The target is ATP phosphoribosyltransferase from the Bacteroidota/Chlorobiota group.

Target sequence: MSQLRIAIQKSGRLQEDSLKLLKESGLQFSNGRDQLKAQVGNLPIELLFLRDDDIPQYVEDRVADIGIVGEKRVG

Starting nanobody, numbered sequentially along the chain: QVQLQESGGGLVQSGGSLRLSCAASRNISSFLFMGWYRQAPGNQRELVASILINGGINYVDSVKGRFTISRDIAENTVYLQMNSLNPEDTAVYYCKGILITSNRMSPYWGKGTQVTVSS

Computed backbone of the complex, before any changes:
Amino acid sequence: MSQLRIAIQKSGRLQEDSLKLLKESGLQFSNGRDQLKAQVGNLPIELLFLRDDDIPQYVEDRVADIGIVGEKRVG
Amino acid sequence: QVQLQESGGGLVQSGGSLRLSCAASRNISSFLFMGWYRQAPGNQRELVASILINGGINYVDSVKGRFTISRDIAENTVYLQMNSLNPEDTAVYYCKGILITSNRMSPYWGKGTQVTVSS
């Protein structure tokens, strides 16, 4: 199976929640300072740490398979 | 609301087999990750086997060659076939799914099913 590439925000609450969930699920990876990407050690998953504004383009260009950008709320 | 329901646990003699099922209340093709975990008394819950949205599969070393994870997308069900069971496999087995959307990742757990392997 090929790598699954997931684009996530470089920082912020959504990023923190996503990484926490993955670690609590037993996935192993390092997310040290200023990382651009992380390989998940027990699954064919690569995390890409991107600015919010860049995530949609990376998915459109198929550099990332899935992107998590959050939802803009009205009001 | 996503619900996961495990079944297939029970009492089995050493060397025997069981097949666990995890039925989901929604389309499992939307889960980034579905995994089987187990928790023996006095231990932390540990990942045993997993299957990714793209079909990627992983096992922990202690179950390789004995356990097989699979899924049936039409039935919205993930399975764990457990062969050559030994008493050290005794645990409550849990199914977990991570639903992924463009907005977030969301975890869902089943209630667990007991597997007891007698000597």
């Amino acid at each position: 199976m090929s790598q699954l590439r997931i684009a996530i925000q470089k920082s912020g609450r959504l990023q923190e929640d996503s990484l926490k969930l993955l670690k609590e699920s037993g996935l192993q990876f390092s997310n040290g300072r200023d990382q651009l990407k992380a390989q998940v050690g027990n699954l064919p998953i690569e995390l890409l740490f991107l600015r919010d504004d860049d995530i949609p383009q990376y998915v459109e260009d198929r550099v990332a398979d899935i992107g998590i950008v959050g939802e803009k709320r009205v009001g | 609301q996503v619900q996961l329901q495990e079944s297939g646990g029970g009492l089995v003699q050493s060397g025997g087999s069981l097949r666990l099922s995890c039925a989901a209340s929604r389309n499992i093709s939307s889960f980034l990750f579905m995994g089987w975990y187990r928790q023996a008394p006095g231990n932390q819950r540990e990942l045993v086997a997993s299957i990714l949205i793209n079909g990627g599969i992983n096992y922990v070393d202690s179950v390789k060659g004995r356990f097989t994870i699979s899924r049936d997308i039409a039935e919205n069900t993930v399975y764990l076939q457990m062969n050559s069971l030994n008493p050290e496999d005794t645990a409550v087995y849990y199914c977990k799914g991570i639903l992924i959307t463009s907005n977030r990742m969301s975890p869902y757990w089943g209630k667990g099913t007991q597997v007891t392997v007698s000597s």

All structures and binding effects described here are computed rather than measured.

## Design 1: I98K

The binder's Ile98, in CDR3, packs against the target's Leu21. With lysine here, predicted affinity falls sharply, and the starting sequence remains the working design. No reliable pose emerges, plausibly because a charged side chain suits this hydrophobic contact poorly.

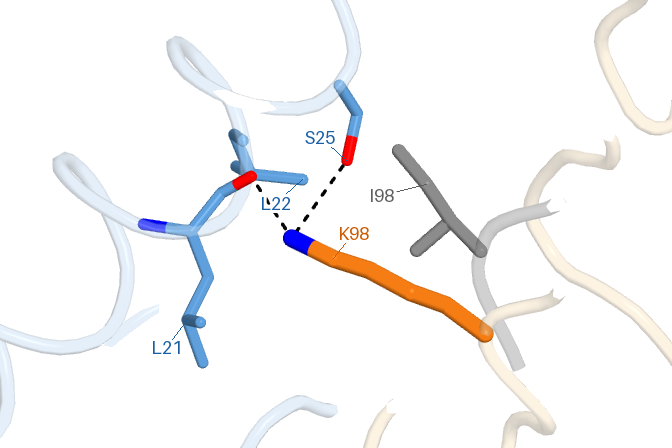
I98K beside target Leu21, Leu22 and Ser25, with the old side chain gray, the new one orange and target residues blue. Throughout, dashed lines are the polar contacts of just the one model drawn; the text goes by what most predictions agree on, which may be fewer bonds.

## Design 2: P107I

Pro107 in CDR3 also rests on the target's Leu21. The isoleucine variant is predicted to bind much more weakly and is dropped. Its placement is uncertain. Both residues are nonpolar, so proline's compact ring or its restraint on the loop may be what matters.

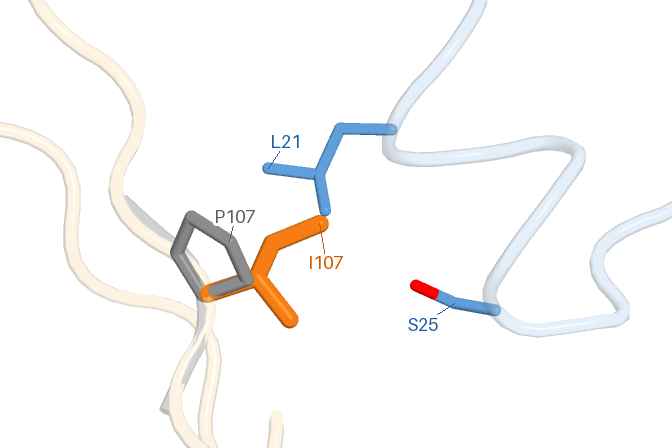
P107I laid onto the earlier design's pose, near target Leu21 and Ser25.

## Design 3: N58D

Asn58 in CDR2 hydrogen-bonds to the backbone of the target's Asn42 and touches Leu43. With aspartate, the modelled interaction gets stronger, and this becomes the working design. Asp58 lies against both target residues without the hydrogen bond, so the contacts do not explain the gain.

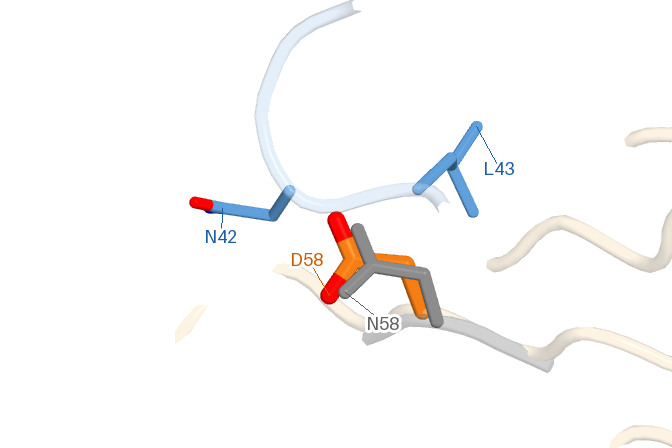
N58D with target Asn42 and Leu43.

## Design 4: S50D

Ser50 in CDR2 only grazes the target's Leu43. Aspartate makes the modelled interaction far weaker and is not kept. The binder has no dependable pose, perhaps because a carboxylate beside leucine would lose water without gaining a polar partner.

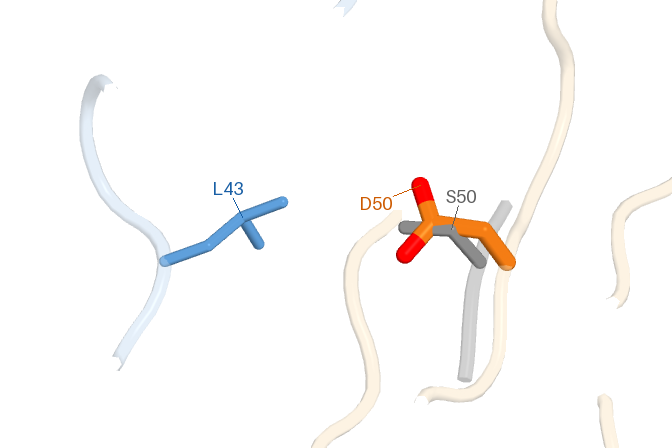
S50D next to target Leu43.

## Design 5: L32I

Leu32 in CDR1 contacts the target's Ile6. Predicted affinity falls with isoleucine, so leucine stays. Ile32 meets the target's Ile66 instead. One hydrophobic contact replaces another, and the swap alone does not account for the loss.

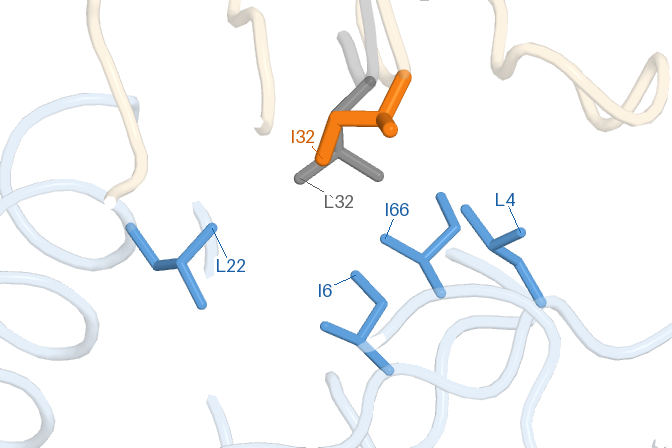
L32I among target Leu4, Ile6, Leu22 and Ile66.

## Design 6: M105I

Met105 in CDR3 nestles among the target's Ser18, Leu22 and Ile68. The isoleucine variant is predicted to bind far more weakly and is set aside. No convincing pose is found. Flexible methionine probably reaches between helix and strand in a way that shorter, branched isoleucine cannot.

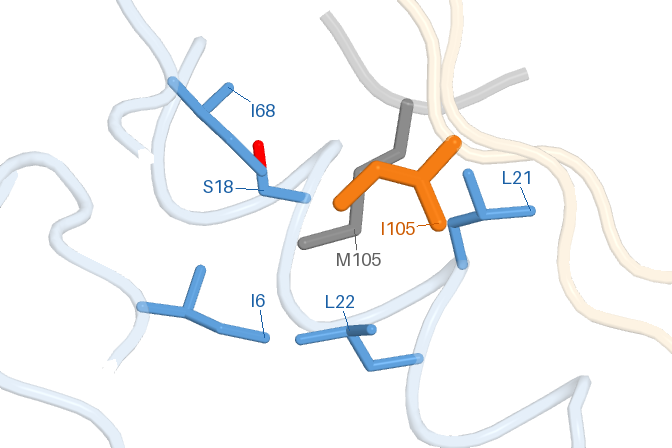
M105I with target Ile6, Ser18, Leu21, Leu22 and Ile68.

## Design 7: I100Y

Ile100 in CDR3 lies on the target's strand residues Ile66 and Ile68. With tyrosine, predicted affinity rises, and the change joins N58D in the working design.

Tyr100 keeps both contacts, packs on the target's Gly67 and hydrogen-bonds to its backbone. The ring probably preserves hydrophobic cover while the hydroxyl satisfies an exposed backbone group. Nearby, the binder's Asn103 gains a backbone hydrogen bond with target Val69, and its Leu32 shifts from target Ile6 to Ile66.

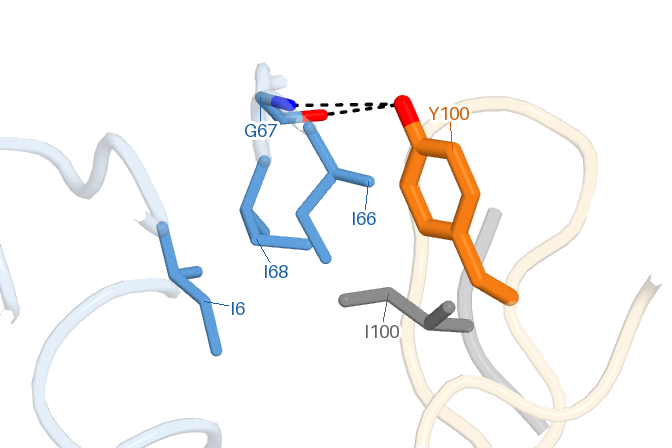
I100Y with target Ile6, Ile66, Gly67 and Ile68.

## Design 8: N54K

Asn54 in CDR2 brushes the target's Ser2, Gln3 and Leu4. Lysine weakens the modelled interaction greatly and is discarded.

Lys54 hydrogen-bonds to the target's Gln3 backbone, touches Leu4 and forms a salt bridge with Asp65. In CDR3, however, Asn103 loses its backbone bond to target Val69, and Arg104 leaves target Leu14. The longer side chain may fit poorly enough to outweigh its new contacts.

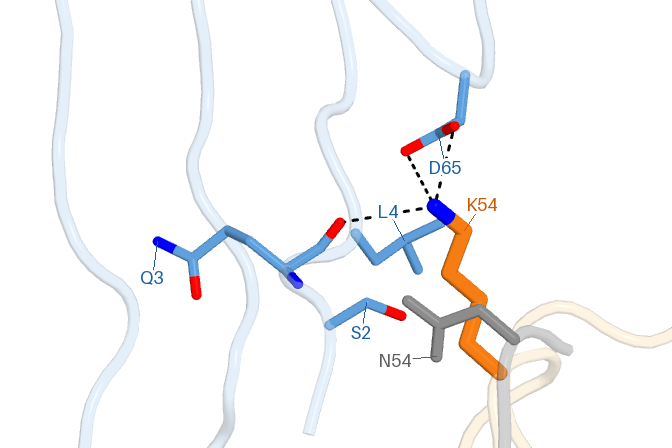
N54K with target Ser2, Gln3, Leu4 and Asp65.

## Design 9: N103S

Asn103 in CDR3 packs on the target's Val69, and their backbones share a hydrogen bond. Serine leaves predicted affinity about the same, and the working design keeps asparagine. The backbone bond survives, although the packing on Val69 and that of binder Tyr100 on target Gly67 lapse. This position probably contributes mainly through its backbone.

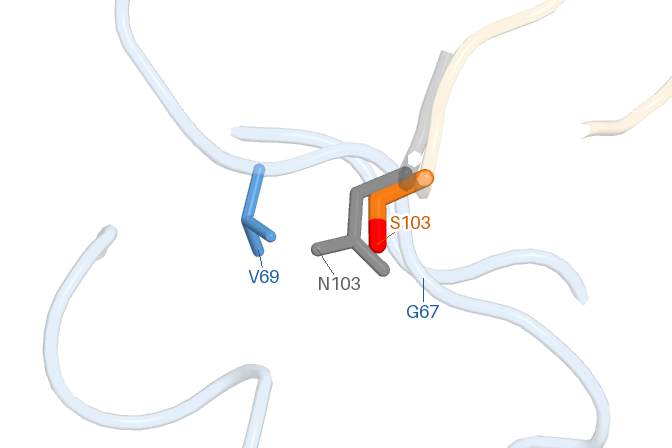
N103S beside target Gly67 and Val69.

## Design 10: K96Y

Lys96 in CDR3 touches and hydrogen-bonds to the target's Ser25. With tyrosine, the design is predicted to bind much more weakly, so lysine remains. Tyr96 makes the same contacts, but the binder's Tyr37 and Tyr100 stop packing on target Ser25 and Gly67, respectively. The rigid ring may crowd this helix end and shift the binder.

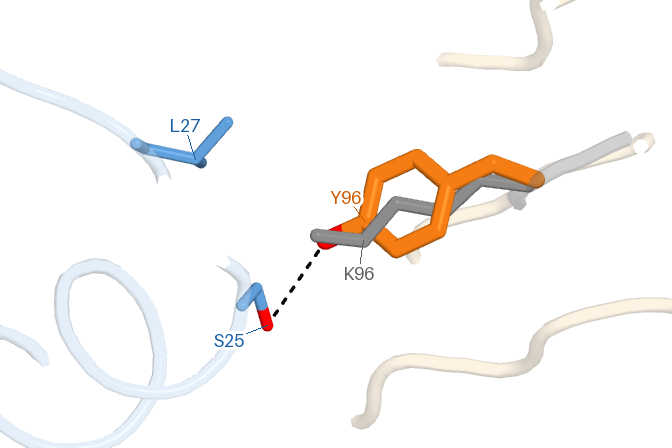
K96Y near target Ser25 and Leu27, with the old binder laid onto the new pose.

## Design 11: L52W

Leu52 in CDR2 sits against the target's Leu43, Pro44 and Ile45. With tryptophan, predicted affinity rises sharply, and the working design takes on the change.

Trp52 gives up Pro44 but spans the target's Leu22, Ser25, Leu27, Leu43 and Ile45. Its broad indole likely fills a hydrophobic hollow between helix and strand that leucine only partly occupied. The binder's Phe33 and Leu47 now meet target Ser25, while its Tyr37 moves its hydrogen bond from the Ser25 backbone to that of Glu24. Binder Tyr100 no longer packs on target Gly67.

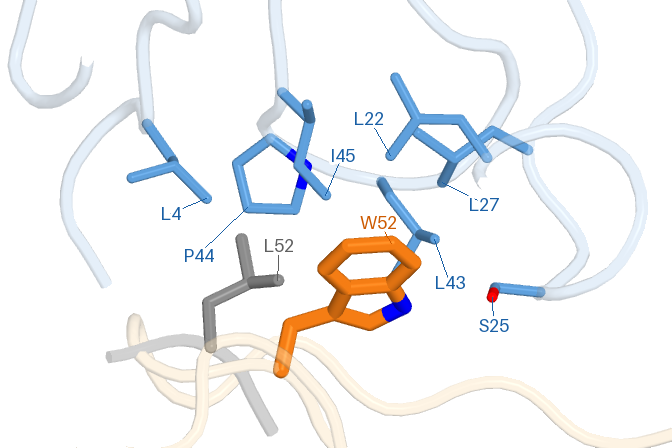
L52W among target Leu4, Leu22, Ser25, Leu27, Leu43, Pro44 and Ile45.

## Design 12: N54R

The binder's Asn54 now hydrogen-bonds to the backbones of target Ser2 and Pro44 and touches Leu4. With arginine, the modelled interaction gets weaker, and the change is dropped. Like lysine, Arg54 bonds to the target's Gln3 backbone and pairs with Asp65. The salt bridge apparently does not replace asparagine's compact fit.

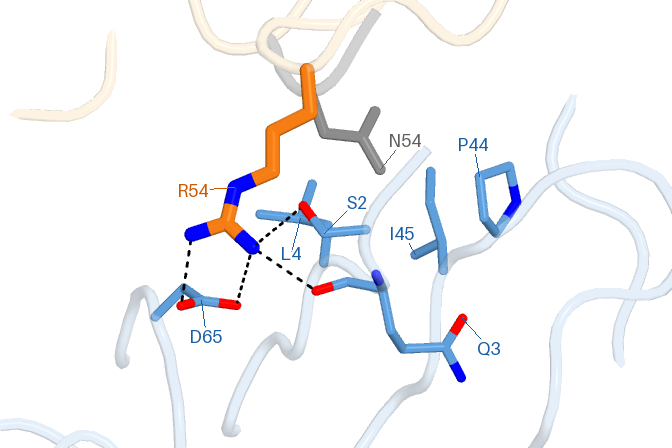
N54R with target Ser2, Gln3, Leu4, Pro44, Ile45 and Asp65.

## Design 13: S106E

Ser106 in CDR3 has no lasting contact with the target. Predicted affinity is essentially unchanged with glutamate, and serine is retained. Glu106 finds no steady partner either, so its charge probably stays in solvent.

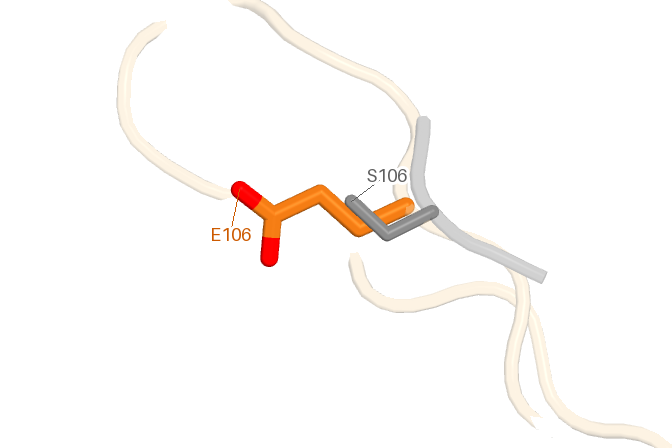
S106E, with no target residue close enough to be drawn.

## Design 14: N54Y

Tyrosine replaces the binder's Asn54, which links the target's Ser2 and Pro44 backbones. The variant is predicted to bind more weakly and is not carried forward.

Tyr54 lies along target Ser2, Gln3 and Leu4 and hydrogen-bonds to Asp65, while binder Leu32 and Arg104 gain contacts with target Leu4 and Leu14. Asparagine's backbone bonds are gone, however. Lysine, arginine and tyrosine all reach Asp65 and all lower predicted affinity, suggesting that this site prefers a short polar residue.

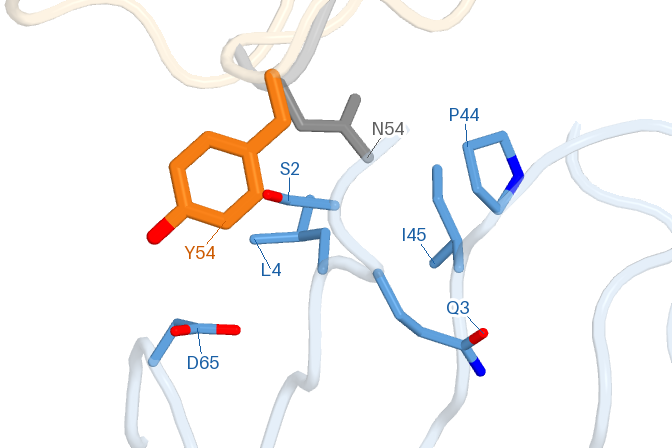
N54Y with target Ser2, Gln3, Leu4, Pro44, Ile45 and Asp65.

## Design 15: G56N

Gly56 in CDR2 skims the target's Met1, Leu43 and Pro44. Predicted affinity falls with asparagine, so glycine stays. Asn56 packs on target Met1 and Pro44, and binder Asn103 gains a hydrogen bond to the target's Gly67 backbone. Yet binder Asn54 and Lys96 lose theirs to target Pro44 and Ser25. The added side chain may displace the loop.

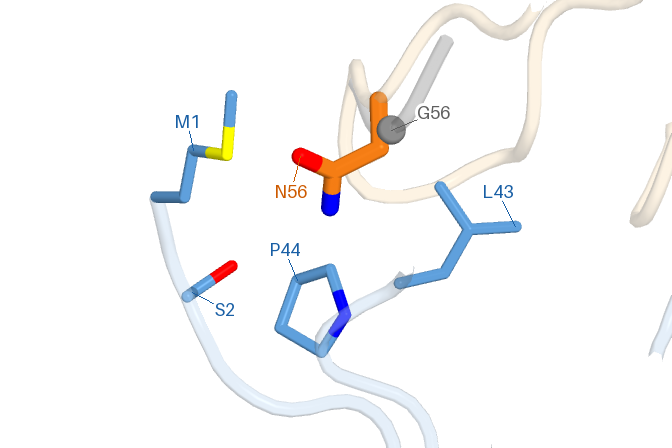
G56N near target Met1, Ser2, Leu43 and Pro44.

## Design 16: G55S

Gly55 in CDR2 makes only marginal contact with the target's Met1. With serine, the modelled interaction holds about steady, and the change is not adopted. Ser55 is just as peripheral, which probably explains the tolerance.

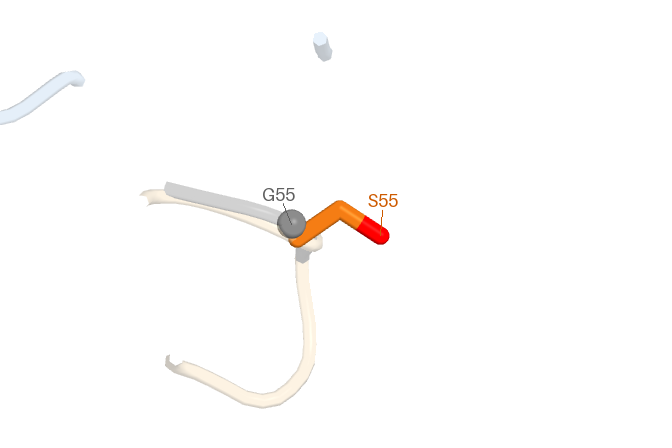
G55S, with no target residue near enough to be drawn.

## The final design

The best design carries L52W + N58D + I100Y and is predicted to bind much more tightly than the starting nanobody, with a confidently modelled interface.

Final sequence: QVQLQESGGGLVQSGGSLRLSCAASRNISSFLFMGWYRQAPGNQRELVASIWINGGIDYVDSVKGRFTISRDIAENTVYLQMNSLNPEDTAVYYCKGILYTSNRMSPYWGKGTQVTVSS

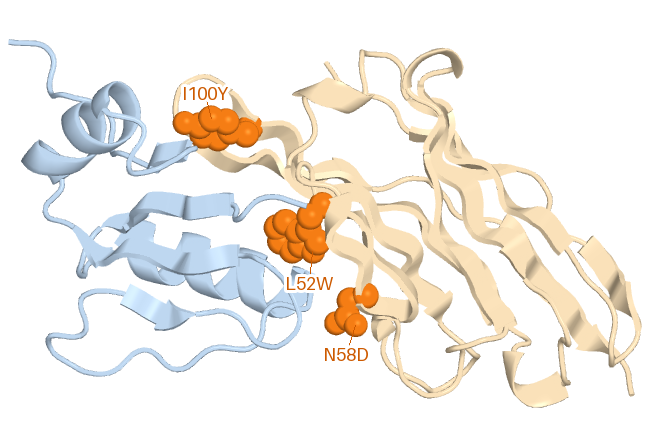
The final complex, with the target pale blue, the binder pale orange and the changed side chains as orange spheres.

The predictions favor a binder that covers the target's hydrophobic helix and strands with well-fitted side chains. Binder position 52 benefits from tryptophan against target Leu22, Leu27, Leu43 and Ile45. Position 100 suits tyrosine, which covers target Ile66 and Ile68 and bonds to the Gly67 backbone. The binder's Ile98, flexible Met105 and compact Pro107 cover the helix around target Leu21, and leucine is preferred at 32.

Around this core, the predictions favor a short asparagine at binder position 54, glycine at 56, aspartate at 58 and lysine at 96, along with backbone pairing between 103 and target Val69. Positions 55, 103 and 106 tolerate the substitutions tried. They disfavor charge at 50 or 98, isoleucine at 32, 105 or 107, added bulk at 56 or 96, and long side chains at 54 that reach for the target's Asp65.